# Nanobody substitutions against a helix-turn-helix transposon-like protein

The target is a helix-turn-helix conjugative transposon-like domain-containing protein; the binder is a nanobody.

Target sequence: MRNPKMIPYETIVQATAGEREAIERIMQHYRGYIRRAALVNGTVNQDAEDFITETLLAALFKYRFAEK

Starting nanobody, the first template: QVQLVESGGGLVQAGGSLRLSCAASGRPISDYNMGWFRQAPGKEREIVGAIKGLIGRIYYADSVRGRVTISRDYAQNTVYLQMNSLKPEDTAVYYCAAVPWRIGLKVREPENYDYWGQGTQVTVSS

Modelled complex:
């Protein structure tokens, strides 16, 4: 259970509207997970980090739209 | 689709500064990863720096790191390349490029960009 660490719905709404600070809050929330997933030969690969970050944001935005 | 027009090039003394502009039209720059590239005579086009459209990460080539800054002005739909401490080795035609961020791959590779400006000449004299 990670409920207190869940990203508020309002932050997701703000990010889908292009608010840069909300997007940054989401990225910061998942930073540890993203960087661990982006390891290549023991080093964070920046292209992998960015791909995973963008994929995560796109999935969050799609999930929000699907609930409508 | 998006059209890109670079400006701000010219002749500048070594040690000087110059700000290049990439004015975009047709689509908002927020839809794209944007890159700055340069090509000196007899050389291949090389990355100067790039900005990921969604996440805002900025990449700089090692040869210019610490001397250049990329920024965006959403109201003017324009991307800037501020260049400081210019050297004669910076002499080149500078290009602005764009690719939709949803389908973009590595931002450092020129072959990954769909849209290109016509370029602006920067000449750095001794």
């Amino acid at each position: 259970m990670r409920n207190p660490k869940m990203i508020p719905y309002e932050t997701i709404v703000q990010a889908t509207a292009g608010e840069r600070e909300a997007i940054e809050r989401i990225m910061q929330h998942y930073r540890g997970y993203i960087r661990r997933a982006a390891l290549v030969n023991g080093t964070v690969n920046q292209d992998a980090e960015d791909f995973i970050t963008e994929t995560l944001l796109a999935a969050l935005f799609k999930y929000r739209f699907a609930e409508k | 689709q998006v059209q890109l027009v670079e400006s701000g090039g010219g002749l500048v003394q070594a040690g000087g500064s110059l700000r290049l502009s990439c004015a975009a039209s047709g689509r908002p720059i927020s839809d794209y990863n944007m890159g700055w590239f340069r090509q000196a005579p007899g050389k291949e086009r090389e990355i100067v720096g790039a900005i990921k459209g969604l996440i805002g990460r900025i990449y700089y080539a090692d040869s210019v790191r610490g001397r250049v800054t990329i920024s965006r002005d959403y109201a003017q739909n324009t991307v800037y390349l501020q260049m400081n401490s210019l050297k004669p080795e910076d002499t080149a035609v500078y290009y602005c490029a764009a690719v939709p961020w949803r389908i973009g791959l590595k931002v450092r590779e020129p072959e990954n960009y769909d849209y290109w400006g016509q370029g602006t000449q920067v000449t750095v004299s001794s």

Every structure, contact and change in binding below is a model's prediction, and none has been tested at the bench.

## CDR2, positions 55 and 52

Residues were numbered sequentially along each chain, not by an antibody scheme. The first variant carried I55→T. In the template, I55 of the binder's CDR2 packed on M27, D50, T53 and E54 of the target. With I55→T, the predicted hold of the binder on the target loosened greatly. The model gave no trustworthy placement for the variant, so T55's contacts could not be read. Threonine is smaller and more polar than isoleucine, which probably cost greasy contact. The template stayed as it was.

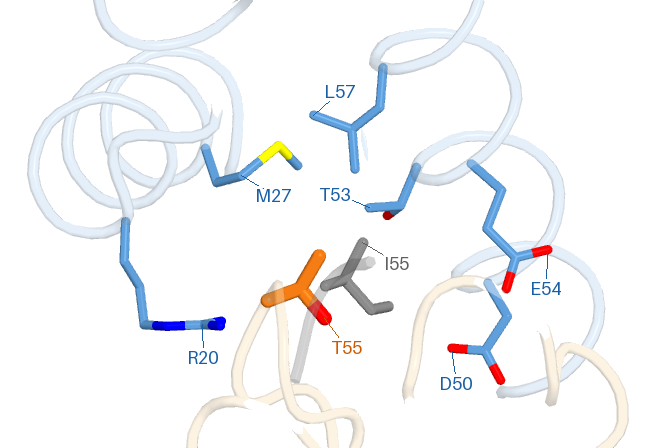
Close-up of I55→T, with the old side chain in gray, the new one in orange and the target's R20, M27, D50, T53, E54 and L57 in blue. In every panel, a dashed line is a polar contact in that particular model; the text follows the consensus of the predictions, so the two can differ.

The next variant was K52→H, also in CDR2. K52 had formed a salt bridge with the target's E54. Computed for K52→H: weaker binding to the target, by a plain margin. No reliable pose came with it. Histidine is mostly uncharged at neutral pH, so it was likely a poorer partner for an acidic residue than lysine. K52 was retained.

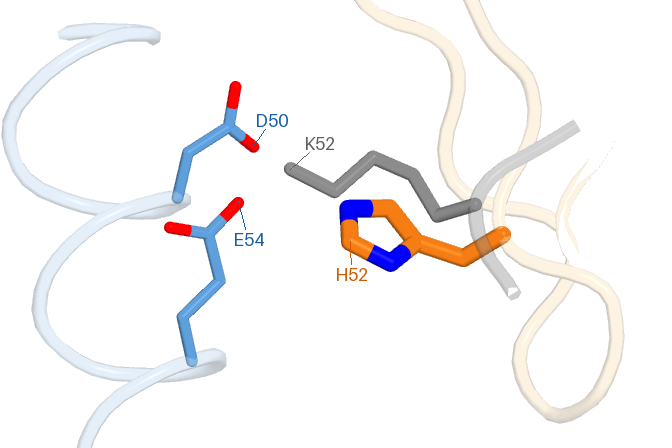
Close-up of K52→H beside the target's D50 and E54.

## CDR3, position 103

I103→P moved the work to CDR3. The old I103 had made no steady contact with the target. Swapping in I103→P was predicted to leave the nanobody a stronger binder of the target, by a plain margin. P103 packed on the target's F51, E54 and T55, and the backbone of neighboring G104 gained a hydrogen bond to E54. A salt bridge between the binder's R108 and the target's D47 disappeared. The new contacts near E54 presumably outweighed that loss. P103 was carried forward into the template.

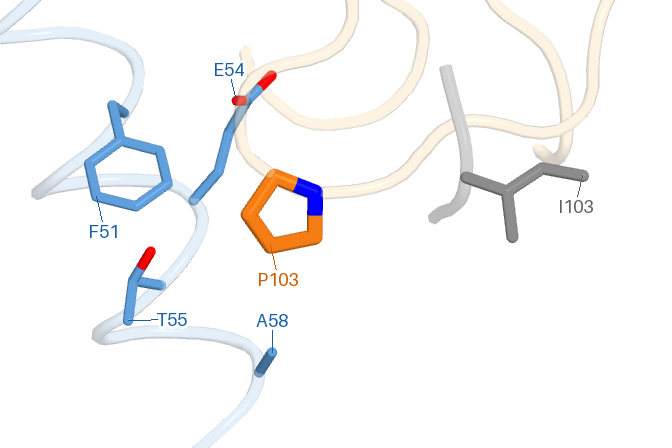
Close-up of I103→P, the old binder laid onto the new pose, with the target's F51, E54, T55 and A58.

## CDR2, positions 57 and 55

The following variant held R57→I. R57, in CDR2, had packed on Q46 and D50 of the target and made salt bridges with E49 and D50. What the R57→I variant did to predicted binding, relative to the template, was reduce it severely. The complex could not be modelled with confidence. Isoleucine has no charge to offer two acidic residues, the likeliest reason for the drop. The template kept R57.

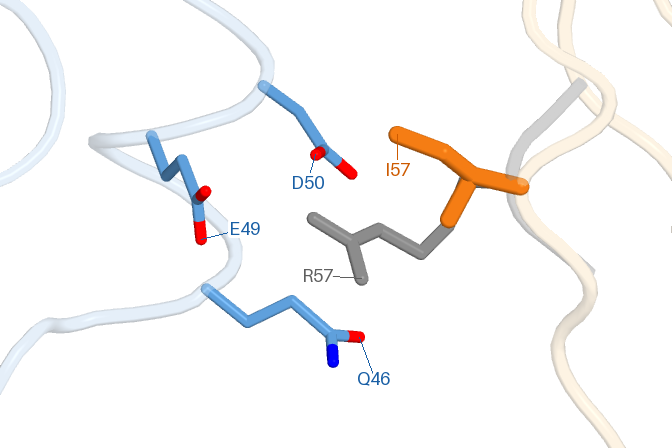
Close-up of R57→I, the variant laid onto the earlier design's pose, with the target's Q46, E49 and D50.

I55→Q returned to the residue that packed on the target's M27, D50, T53 and E54. With I55→Q, the binder's predicted hold on the target loosened greatly. Again the model settled on no dependable pose. Glutamine is of similar size to isoleucine but polar, which suggests that bulk alone does not serve here. I55 stayed.

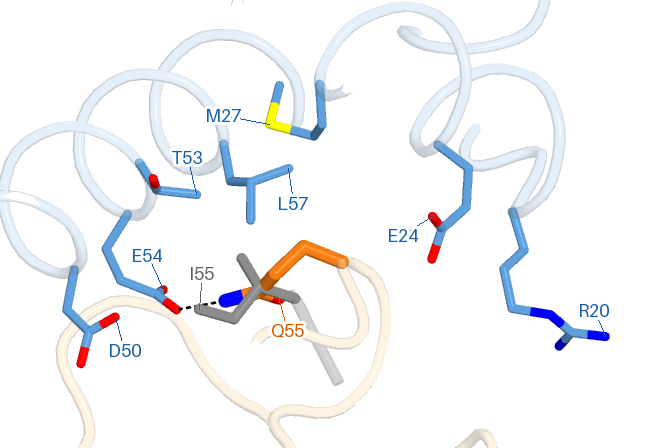
Close-up of I55→Q with the target's R20, E24, M27, D50, T53, E54 and L57.

## CDR3 position 103 and CDR2 position 54

P103→F tried an aromatic side chain where P103 of CDR3 had packed on the target's F51, E54 and T55. Computed for P103→F: much weaker binding to the target. No contacts could be assigned with confidence. Phenylalanine is considerably larger than proline, and may not have fitted the space. The template went on with P103.

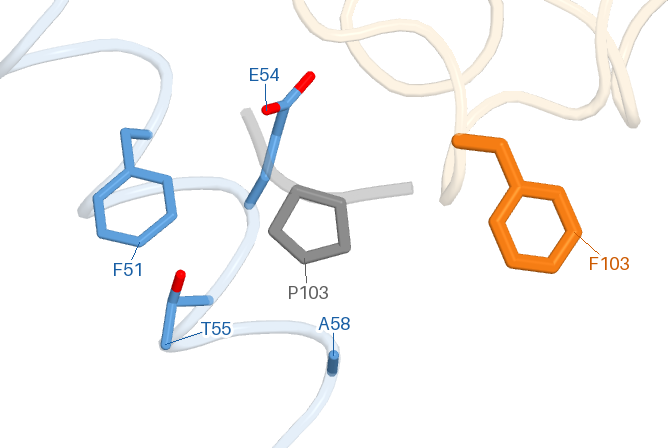
Close-up of P103→F, the variant laid onto the earlier design's pose, with the target's F51, E54, T55 and A58.

L54→I exchanged one aliphatic residue for another in CDR2. L54 had packed on the target's L57, while its backbone hydrogen-bonded to R20. Swapping in L54→I was predicted to leave the nanobody a plainly stronger binder of the target. The backbone bond to R20 remained, and I54 packed on I23, L57 and F61. W101 of the binder's CDR3 also gained packing on E54 and A58. This broader greasy contact probably accounts for the gain. I54 joined P103 in the template.

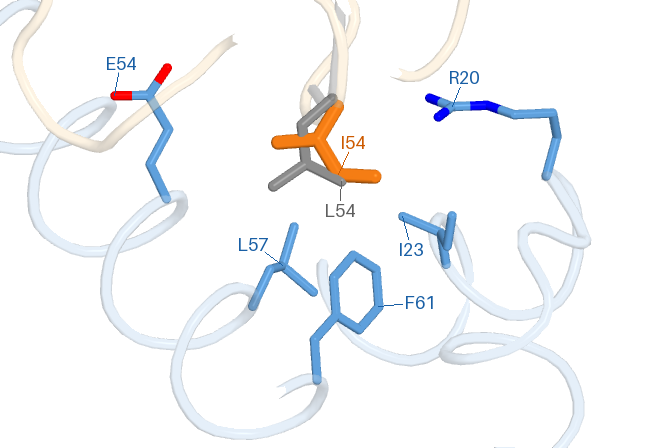
Close-up of L54→I with the target's R20, I23, E54, L57 and F61.

## CDR3, positions 101, 104 and 103

W101→K replaced the tryptophan that now packed on the target's E54, A58 and F61. What the W101→K variant did to predicted binding, relative to the template, was reduce it by a large margin. K101 found no steady partner, and the whole pose shifted: K52 lost a salt bridge with D50, and I55 its packing there. Lysine lacks tryptophan's broad aromatic surface, and its positive charge evidently did not compensate, even near E54. W101 was kept.

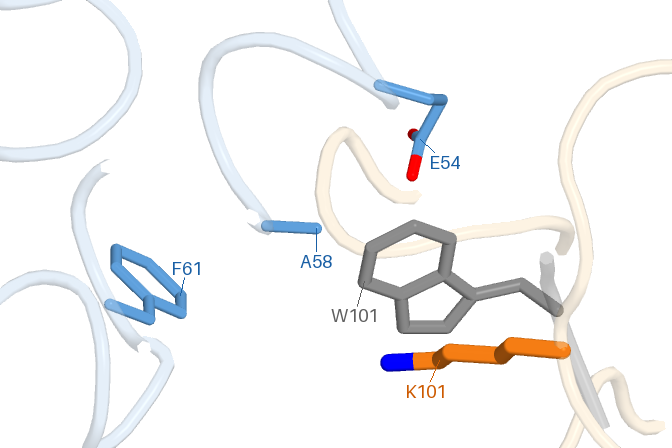
Close-up of W101→K with the target's E54, A58 and F61.

G104→K put a long charged side chain on the CDR3 residue whose backbone hydrogen-bonded to the target's E54. With G104→K, the predicted hold of the binder on the target loosened greatly. K104 packed on D47, but its backbone bond to E54 was gone. The pose moved, K52 lost its salt bridge with D50, and I55 left M27. The added bulk may have forced the shift. The template retained G104.

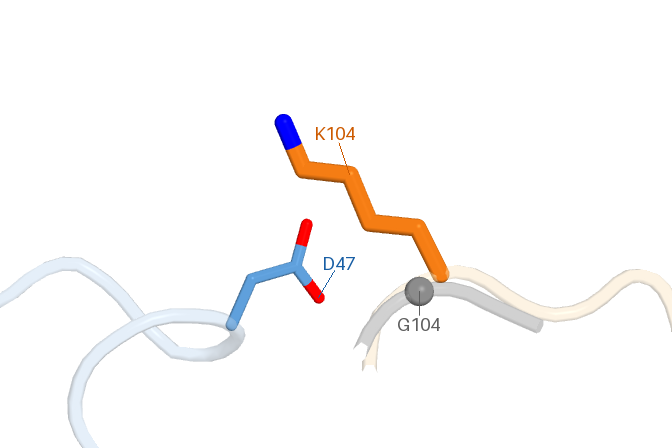
Close-up of G104→K, the old binder laid onto the new pose, with the target's D47.

P103→F was then repeated, this time alongside I54. In this template P103 packed on the target's F51, E54, T55 and A58. Computed for P103→F: far weaker binding to the target. F103 made no steady contact, and G104 lost its backbone bond to E54. The larger ring again seemed a poor fit, now in a second background. P103 remained.

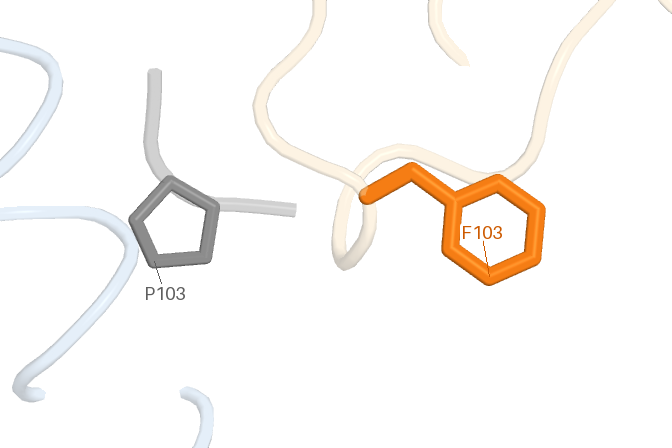
Close-up of P103→F, the old binder laid onto the new pose, with no target residue close enough to be drawn.

## CDR2, positions 56, 53 and 57

G56→D changed a CDR2 glycine that had only grazed the target's R20. Swapping in G56→D was predicted to leave the nanobody a weaker binder of the target, by a plain margin. D56 came close to E24, and W101 lost its packing on F61. Two negative charges near each other would be expected to repel, a plausible part of the cost. The template kept G56.

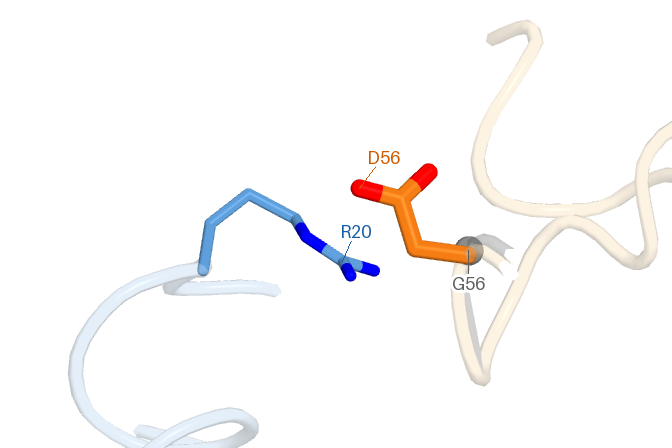
Close-up of G56→D beside the target's R20.

G53→L altered another CDR2 glycine with no more than a passing touch on the target's R20. What the G53→L variant did to predicted binding, relative to the template, was improve it plainly. Yet L53 made no steady contact of its own, and I54 lost both its backbone bond to R20 and its packing on L57. The contacts do not explain this result. L53 was added to P103 and I54 in the template.

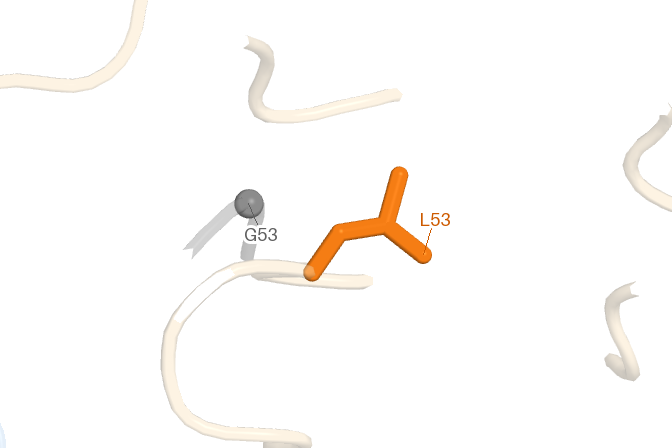
Close-up of G53→L, with no target residue close enough to be drawn.

R57→Y offered an aromatic ring with a hydroxyl in place of the arginine that packed on the target's Q46 and D50 and formed salt bridges with E49 and D50. With R57→Y, the binder's predicted hold on the target loosened greatly. The model could not place this complex reliably. Tyrosine can pack and hydrogen-bond but is normally uncharged, so the missing positive charge is again the likely cause. R57 stayed.

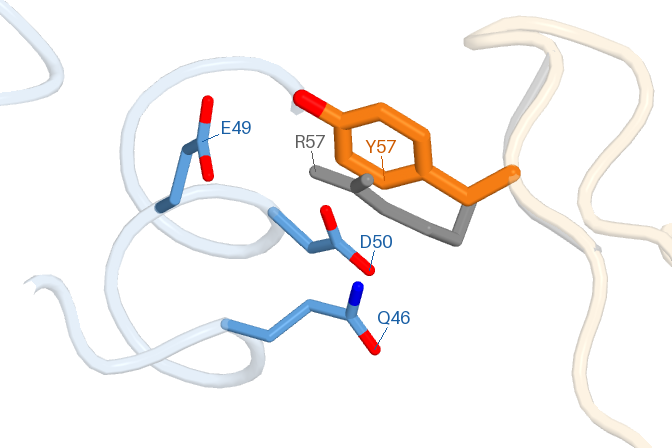
Close-up of R57→Y, the variant laid onto the earlier design's pose, with the target's Q46, E49 and D50.

## CDR1, position 30

S30→E introduced a negative charge in CDR1, where S30 had made only slight contact with the target's R20. Computed for S30→E: essentially unaltered binding to the target. E30 did form a salt bridge with R20, as opposite charges would allow. Why that brought no net gain is not clear from the contacts. The template continued with S30.

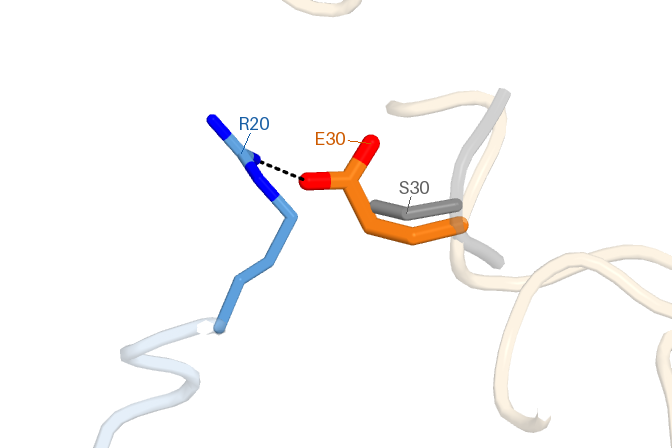
Close-up of S30→E beside the target's R20.

## CDR2, positions 55 and 57

I55→F kept position 55 greasy but made it larger and aromatic. I55 had still been packing on the target's M27, D50, T53 and E54. Swapping in I55→F was predicted to leave the nanobody a much weaker binder of the target. No firm pose emerged. Since phenylalanine is hydrophobic, its size or shape is the likelier problem. I55 was kept.

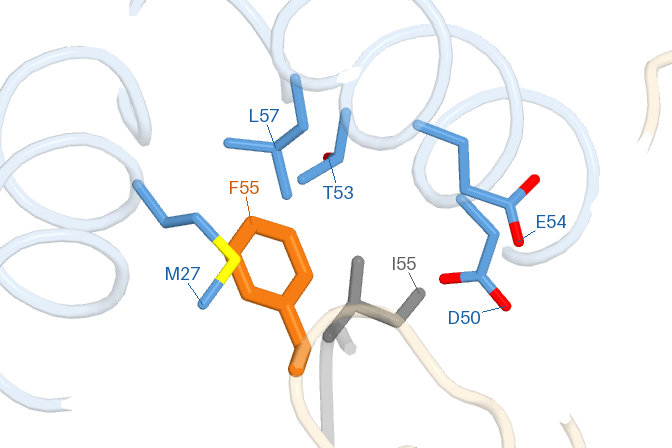
Close-up of I55→F, the variant laid onto the earlier design's pose, with the target's M27, D50, T53, E54 and L57.

R57→N placed a short, polar, uncharged side chain where R57 had packed on the target's Q46 and D50 and paired with E49 and D50. What the R57→N variant did to predicted binding, relative to the template, was reduce it sharply. Its contacts remained unresolved. Asparagine is polar but carries no charge, so polarity alone appeared insufficient. The template was unchanged.

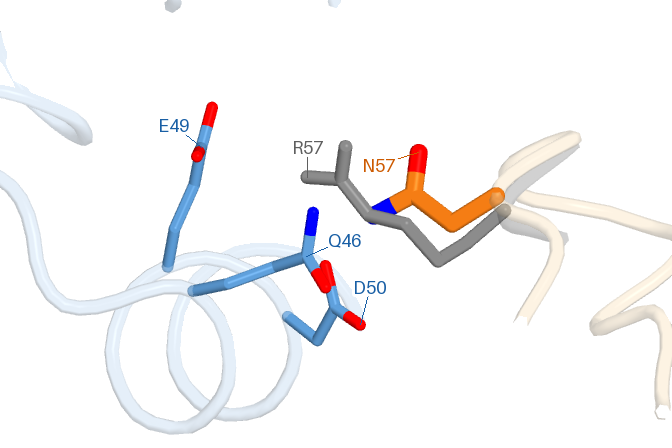
Close-up of R57→N, the variant laid onto the earlier design's pose, with the target's Q46, E49 and D50.

R57→L tested a greasy, uncharged side chain against the same target residues: Q46 and D50 for packing, E49 and D50 for salt bridges. With R57→L, the predicted hold of the binder on the target loosened greatly. Here too the modelling yielded no confident arrangement. Leucine can pack but cannot pair with acids, which probably explains the loss. The template kept R57.

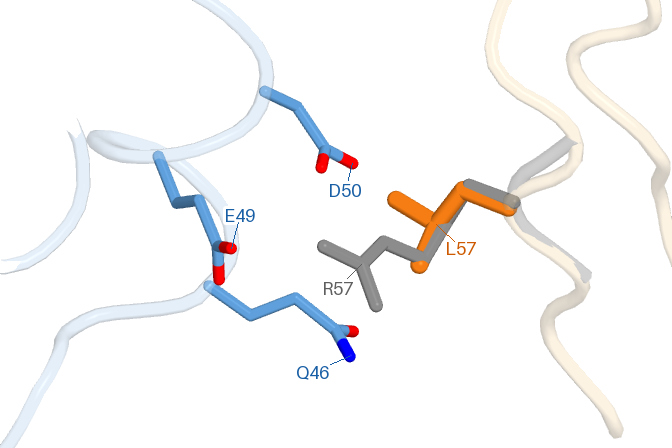
Close-up of R57→L, the variant laid onto the earlier design's pose, with the target's Q46, E49 and D50.

The best design was therefore the template carrying I103→P, L54→I and G53→L, predicted to bind far more strongly than the starting nanobody.

Final nanobody: QVQLVESGGGLVQAGGSLRLSCAASGRPISDYNMGWFRQAPGKEREIVGAIKLIIGRIYYADSVRGRVTISRDYAQNTVYLQMNSLKPEDTAVYYCAAVPWRPGLKVREPENYDYWGQGTQVTVSS

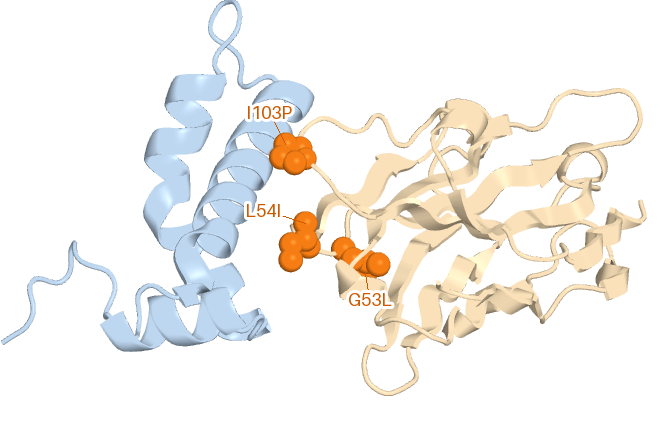
The whole final complex, target in pale blue and binder in pale orange, with side chains that differ from the start shown as orange spheres.

## What this target wants from a binder

The predictions favor a positively charged CDR2 facing the target's acidic patch. Arginine at 57 served E49 and D50, and isoleucine, tyrosine, asparagine and leucine were all predicted to be much worse there. Lysine at 52 suited D50 and E54 better than histidine did.

Between these charges, position 55 favored isoleucine: threonine, glutamine and phenylalanine all fell far behind, consistent with a need for a greasy side chain of moderate size. At 54, isoleucine was preferred to leucine beside the target's greasy residues. Leucine at 53 also helped, for reasons the contacts leave open.

In CDR3, the predictions favor tryptophan at 101 for its broad surface over A58 and F61, proline at 103, and glycine at 104, whose backbone reached E54. Phenylalanine at 103 and lysine at 101 or 104 are best avoided, though the shifted poses of the lysine variants blur the exact cause. A negative charge at 56, close to E24, also looked unfavorable, while one at 30 gained nothing despite pairing with R20.